# Reading an Antibody Interface on a GIY-YIG Nuclease Domain

## The target and its site

The target is a bacterial GIY-YIG nuclease family protein, possibly one domain of a longer chain. Enzymes of this family cut DNA.

Target sequence: MSWFTYLVECSDGSYYVGITKDLASRVAEHNAGKGASWTRIRRPVKLRFAQPFPSKSDARKREAEIKGWRREKKEALWRSAVNVLGSPG

The binder is an antibody Fv, a VH and a VL domain. Residues are numbered sequentially along each chain.

Starting sequence: VH: EVQLVESGGGVVQPGRSLRLSCAASGFTSDSYSDHWVRQAPGKGLEWVAVIFVKGGYIYYADSVKGRFTISRDNSKSTLYLQMNNLRAEDTAVYYCARDLGGYGSGSPYNPWALAYWGQGTLVTVSS VL: QSVLTQPPSVSAAPGQKVTISCSGSSSNIGYGEVSWYQQLPGTAPKLLIYDDNKRPSGIPDRFSGSKSGTSATLGITGLQTGDEADYYCGTLDLSKITLVFGGGTKLTVL

The site is largely nonpolar. F4, L47 and P52 lie in strands, L23, A24 and V27 in helices, and A81, V82, V84, L85, G86, S87, P88 and G89 in loops. Polar or charged exceptions include K46, Q51 and R79.

In the starting model, VH Y57 covered target P52, V82 and V84, while VH Y109 lay against G86 and paired with S87 through the backbone. The side chain of VH W112 hydrogen-bonded to the backbone of V84. On the other chain, VL Y31 and L94 covered L47, and L94 also reached L23 and A24.

The structures and outcomes in these notes all come from computational models, and no experiment has yet tested any of them. The "parent sequence" is the best design so far, and each step started from it.

## Step 1: VL L92F

The substitution was L92F in CDR-L3 of VL. Against the target, the L92F form was predicted to perform on a par with the parent sequence, which was kept.

L92 had rested against target L85, and F92 did the same. Exchanging one nonpolar side chain for another probably changed little because the contact itself was unchanged.

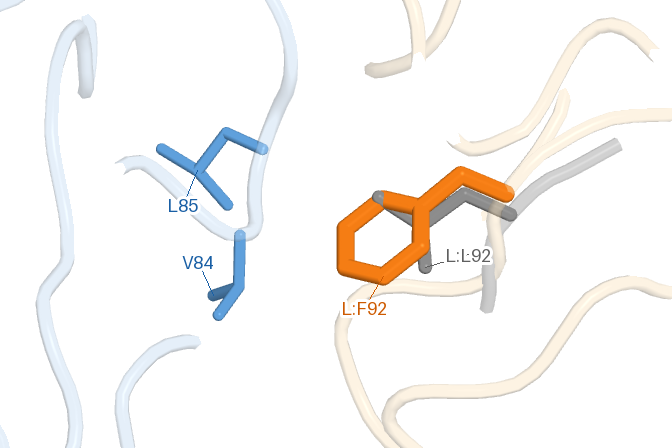
Close-up of VL L92F with target residues V84 and L85; the old side chain is gray, the new one orange and the target blue. The close-ups each come from a single predicted structure, whose polar contacts are dashed; only those that persist from model to model count as bonds in the text.

## Step 2: VH Y57D

The substitution was Y57D in CDR-H2 of VH. On this binder, it was predicted to make binding looser, so the parent sequence stayed.

Y57 had covered target P52, V82 and V84. D57 kept only slight contact with P52 and V82. Neighbors made up some of the loss: VH Y59 moved against P52 and V84, and VH Y103 against A81. A likely reason for the poorer result is that a charged carboxylate suits this nonpolar patch less well than an aromatic ring.

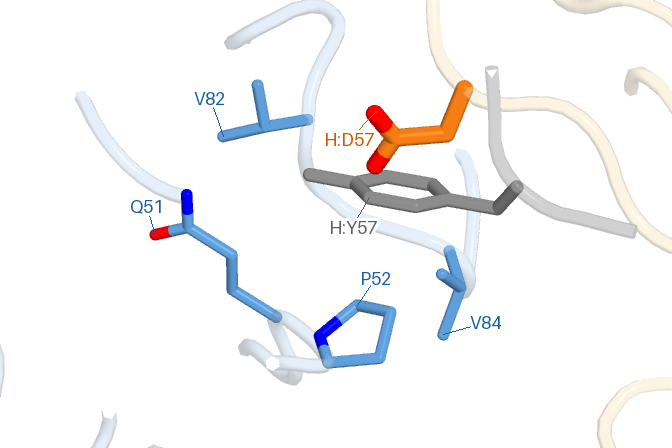
Close-up of VH Y57D with target residues Q51, P52, V82 and V84.

## Step 3: VL I97G

The substitution was I97G in CDR-L3 of VL. The binding of this variant was predicted to be far weaker than that of the parent sequence, which was retained.

I97 had made only light contact with target F4 and L23. With G97, the model could not place the complex reliably, so there are no new contacts to interpret. Glycine has no side chain to offer these nonpolar residues, which may be part of the cause.

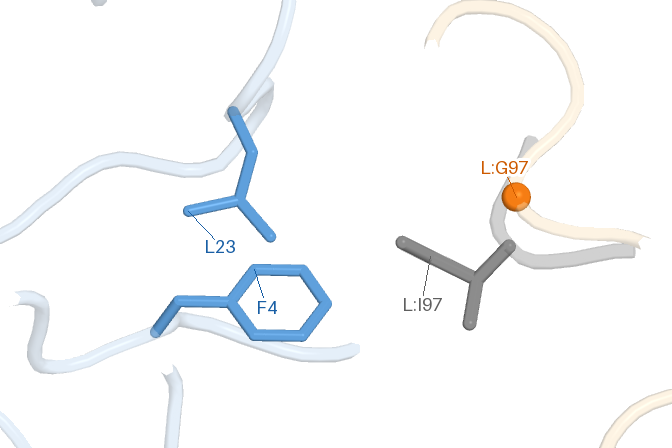
Close-up of VL I97G, the variant laid onto the earlier design's pose, with target residues F4 and L23.

## Step 4: VL N53S

The substitution was N53S in CDR-L2 of VL. Against the target, the N53S form was expected to perform about as well as the parent sequence, which remained in place.

Neither N53 nor S53 had a lasting contact with the target. Exchanging one small polar residue for another out here would be expected to matter little.

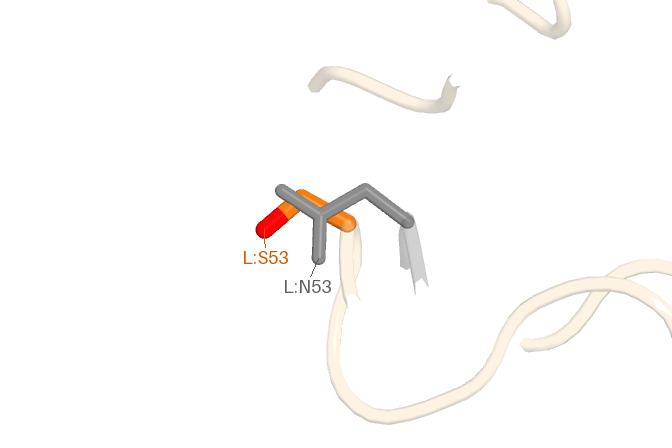
Close-up of VL N53S, with no target residue close enough to be drawn.

## Step 5: VH Y57L + Y103S + Y109L

Three VH substitutions were made together: Y57L in CDR-H2, and Y103S and Y109L in CDR-H3. The combination was predicted to bind the target far more loosely, and the parent sequence was kept.

Y57 had covered P52, V82 and V84; Y109 had touched G86 and paired with S87 through the backbone; Y103 had no lasting contact. The triple variant gave no dependable model of the complex. Losing three aromatic rings at once may have cost too much contact surface, but the step cannot show which loss mattered most.

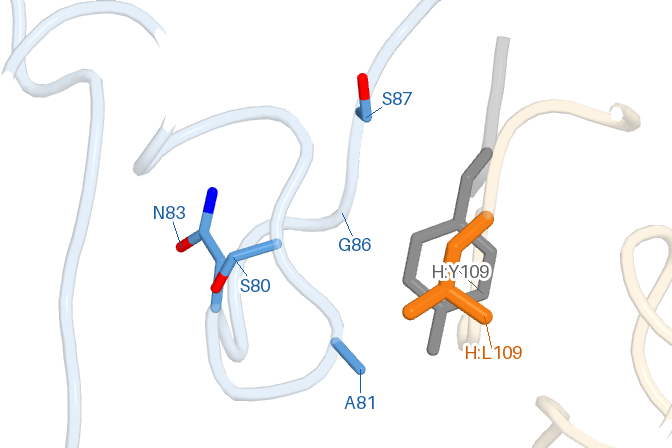
Close-up of VH Y109L with target residues S80, A81, N83, G86 and S87.

## Step 6: VL I97Y

The substitution was I97Y in CDR-L3 of VL. The variant's binding was predicted to be far weaker than that of the parent sequence, which was carried on.

I97 had touched F4 and L23 lightly; Y97 could not be placed with confidence. Tyrosine is larger than isoleucine and carries a polar hydroxyl, so it may simply fit this spot poorly.

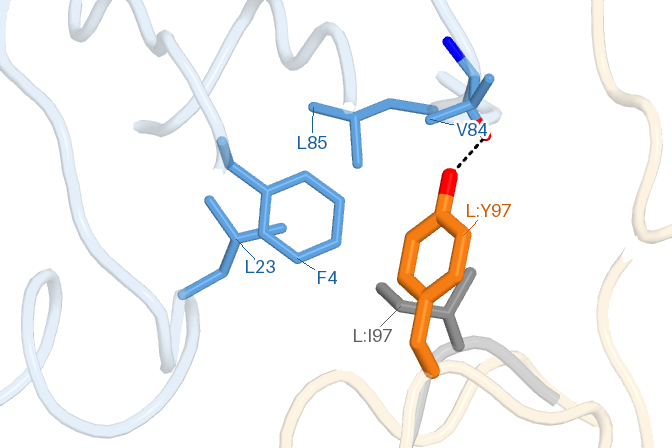
Close-up of VL I97Y with target residues F4, L23, V84 and L85.

## Step 7: VL I97W

The substitution was I97W in CDR-L3 of VL. Against the target, the I97W form was predicted to perform worse than the parent sequence, which was left unchanged.

This result is instructive, because W97 gained contact: it lay firmly against F4, L23, V84 and L85. Meanwhile, VH Y57 lost its contact with V82. The bulky indole may have disturbed its surroundings, so that more local contact did not mean better predicted binding.

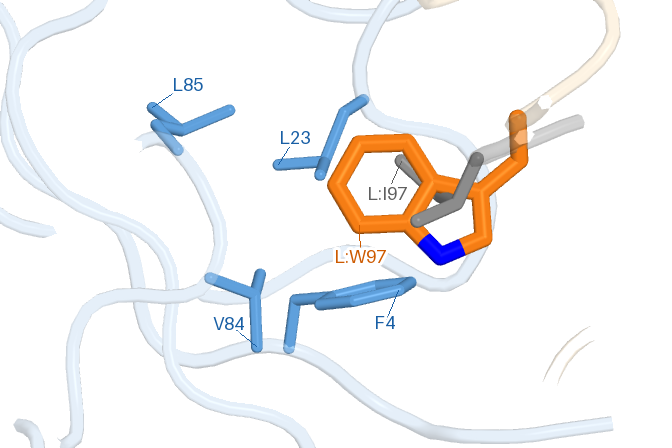
Close-up of VL I97W with target residues F4, L23, V84 and L85.

## Step 8: VL E33Y

The substitution was E33Y in CDR-L1 of VL. On this binder, it was predicted to tighten binding, and the E33Y form became the new parent sequence.

Both E33 and Y33 rested against target P88, so the partner did not change. The plausible difference is in the quality of the contact: an aromatic ring suits a proline better than a charged carboxylate does.

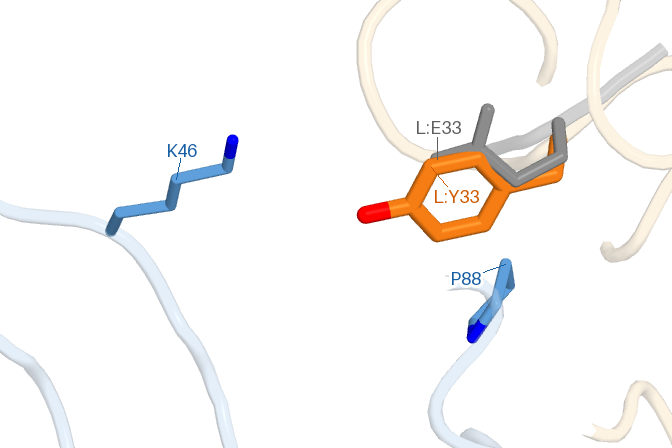
Close-up of VL E33Y with target residues K46 and P88.

## Step 9: VH W112D + VL Y31F + VL S95V

Three substitutions were combined: W112D in CDR-H3 of VH, with Y31F in CDR-L1 and S95V in CDR-L3 of VL. The variant's binding was predicted to be far weaker than that of the parent sequence, which was kept.

The side chain of W112 had hydrogen-bonded to the backbone of V84, Y31 had covered L47 and L85, and S95 had met A24 only lightly. No trustworthy pose emerged for the variant. Replacing a large aromatic residue with a small charged one at 112 could have contributed, but the three effects cannot be separated.

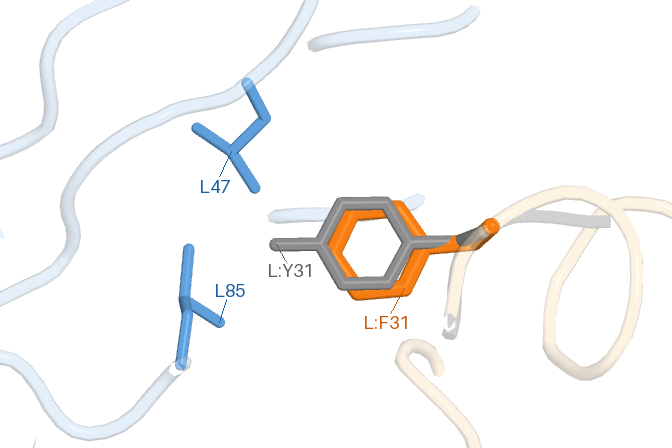
Close-up of VL Y31F, the variant laid onto the earlier design's pose, with target residues L47 and L85.

## Step 10: VH Y103I + VH Y109N + VL Y31I

This step joined Y103I and Y109N in CDR-H3 of VH to Y31I in CDR-L1 of VL. Against the target, the combined form was predicted to perform worse than the parent sequence, which was retained.

Y103 lost its contact with A81. N109 kept the backbone pairing with S87, and its backbone gained a further hydrogen bond there, but the side-chain contacts of Y109 with R79 and G86 were gone. I31 still covered L47 and now reached V27, but no longer L85. VL L94 also let go of L47. The lost side-chain contact probably outweighed the added backbone bond, though no single substitution can be blamed.

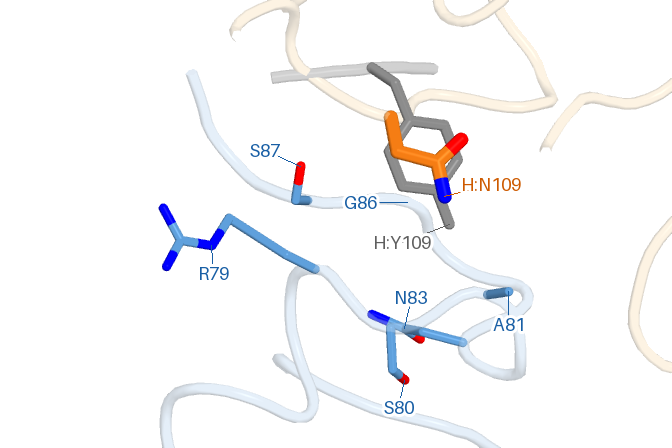
Close-up of VH Y109N with target residues R79, S80, A81, N83, G86 and S87.

## Step 11: VH Y109V + VH P111D + VL Y31K

The substitutions were Y109V and P111D in CDR-H3 of VH, and Y31K in CDR-L1 of VL. Together they were predicted to loosen binding greatly, and the parent sequence stayed.

Y109 had touched R79 and G86 and paired with S87, P111 had rested on G86, and Y31 had covered L47 and L85. The variant's position on the target could not be modelled reliably. Two new charges at a mostly nonpolar site are a reasonable suspect, but their share is unknown.

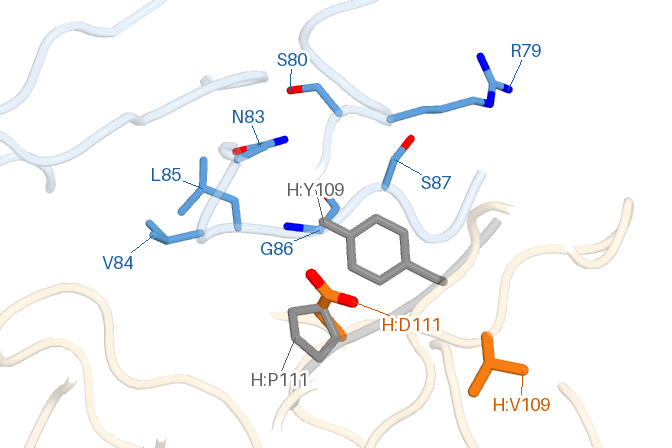
Close-up of VH Y109V and P111D, the variant laid onto the earlier design's pose, with target residues R79, S80, N83, V84, L85, G86 and S87.

## Step 12: VH Y59F

The substitution was Y59F in CDR-H2 of VH. The variant's binding was predicted to be far stronger than that of the parent sequence, and Y59F was carried forward.

Y59 had only brushed F4, P52 and V84, whereas F59 lay firmly against all three. Elsewhere, VH Y57 gained a hydrogen bond to Q51, and VL I97 settled against L23. Without the hydroxyl, the ring is less polar, which plausibly suits these nonpolar neighbors.

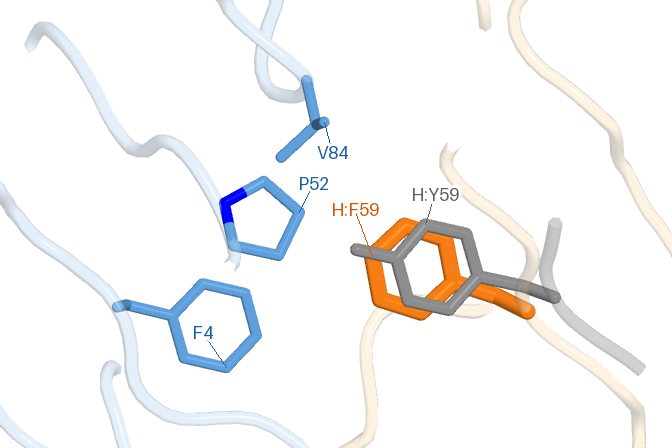
Close-up of VH Y59F with target residues F4, P52 and V84.

## Step 13: VH P108K

The substitution was P108K in CDR-H3 of VH. Against the target, the P108K form was predicted to perform on a par with the parent sequence, which was kept.

P108 had rested on P88 and G89; K108 kept only G89. VH N110 moved against P88, and this may have balanced the loss.

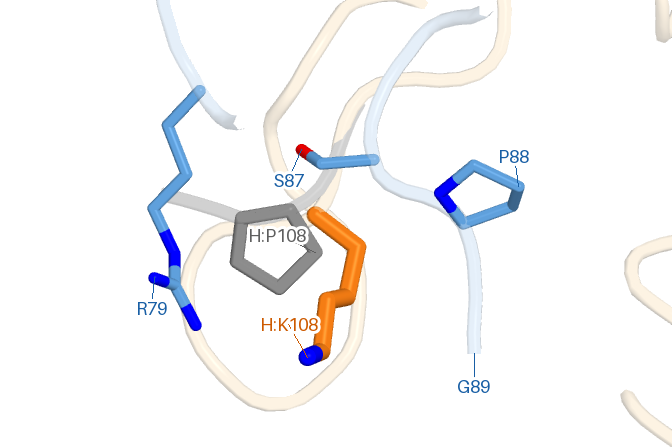
Close-up of VH P108K with target residues R79, S87, P88 and G89.

## Step 14: VL I97N

The substitution was I97N in CDR-L3 of VL. On this binder, it was predicted to make binding far looser, so the parent sequence remained.

I97 had lain against F4 and L23; N97 kept F4 but lost L23. The side-chain hydrogen bond from VL Y31 to the backbone of L47 also disappeared. A polar amide is probably a poor match for two nonpolar partners.

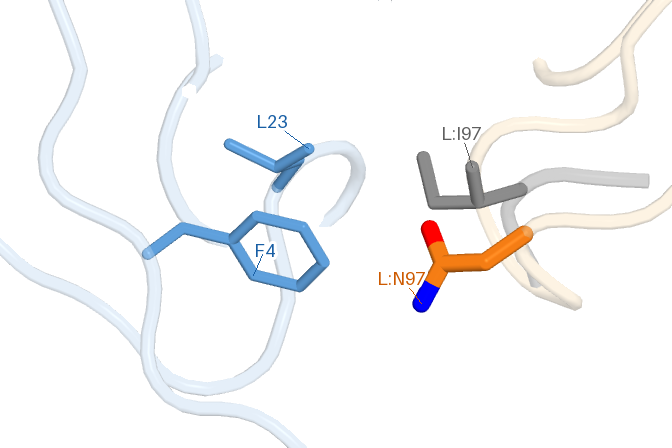
Close-up of VL I97N with target residues F4 and L23.

## Step 15: VH G55T + VH P108K + VL I97M

This step combined G55T in CDR-H2 and P108K in CDR-H3 of VH with I97M in CDR-L3 of VL. The variant's binding was predicted to be stronger than that of the parent sequence, and all three substitutions were adopted.

G55 had no lasting contact, while T55 lay against A81 and V82. M97 kept F4 and exchanged L23 for V84. K108 sat near R79, a pairing of like charges that is not obviously helpful. VH N110 reached P88, and the side chain of VL D51 hydrogen-bonded to the backbone of G89. P108K alone had made no difference to this same parent, so the gain probably involved G55T, I97M or the combination; the step cannot say which.

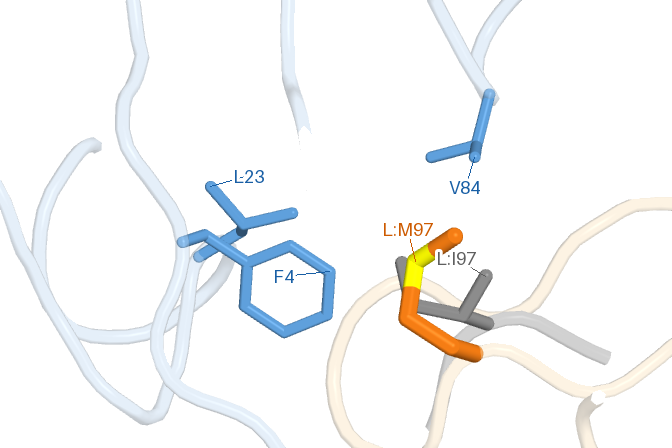
Close-up of VL I97M with target residues F4, L23 and V84.

## The final sequence

The best design overall was the product of step 15. It carries VL E33Y, VH Y59F, VH G55T, VH P108K and VL I97M, and was predicted to bind far more strongly than the starting sequence.

Final sequence: VH: EVQLVESGGGVVQPGRSLRLSCAASGFTSDSYSDHWVRQAPGKGLEWVAVIFVKTGYIFYADSVKGRFTISRDNSKSTLYLQMNNLRAEDTAVYYCARDLGGYGSGSKYNPWALAYWGQGTLVTVSS VL: QSVLTQPPSVSAAPGQKVTISCSGSSSNIGYGYVSWYQQLPGTAPKLLIYDDNKRPSGIPDRFSGSKSGTSATLGITGLQTGDEADYYCGTLDLSKMTLVFGGGTKLTVL

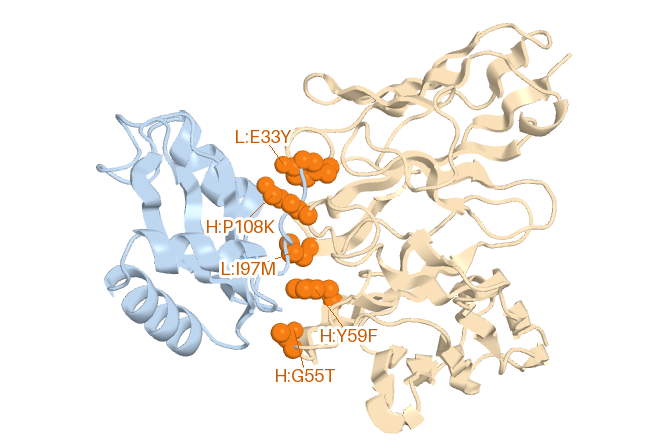
The whole final complex, with the target pale blue, the binder pale orange and the side chains that differ from the start shown as orange spheres.

## What this target wants from a binder

The predictions favor nonpolar and aromatic side chains over the surface formed by F4, P52, V82 and V84. At VH 59, phenylalanine was clearly preferred to tyrosine. At VH 57, tyrosine is worth keeping: aspartate was predicted to be worse, and leucine failed, though only alongside two other changes.

VL 97 was the most sensitive position tested. It favors a medium-sized, flexible or branched nonpolar side chain, isoleucine or methionine, with methionine's own benefit unproven. Glycine, asparagine and tyrosine were predicted to be far worse there, and tryptophan worse despite its wider contact.

Near P88, VL 33 favors tyrosine over glutamate. At VH 55, threonine can add contact with A81 and V82, but it was tested only in company.

VH Y109, P111 and W112 and VL Y31 all contact the target, and every combination that altered them was predicted to be worse. Keeping them is the cautious choice, although no single one has been shown to be essential. VL 92 and 53 and VH 108 tolerated the single changes tried, so they offer freedom rather than clear gains. Above all, the predictions advise against putting charge or extra polarity where the target offers a nonpolar surface, and against judging a substitution by its number of contacts alone.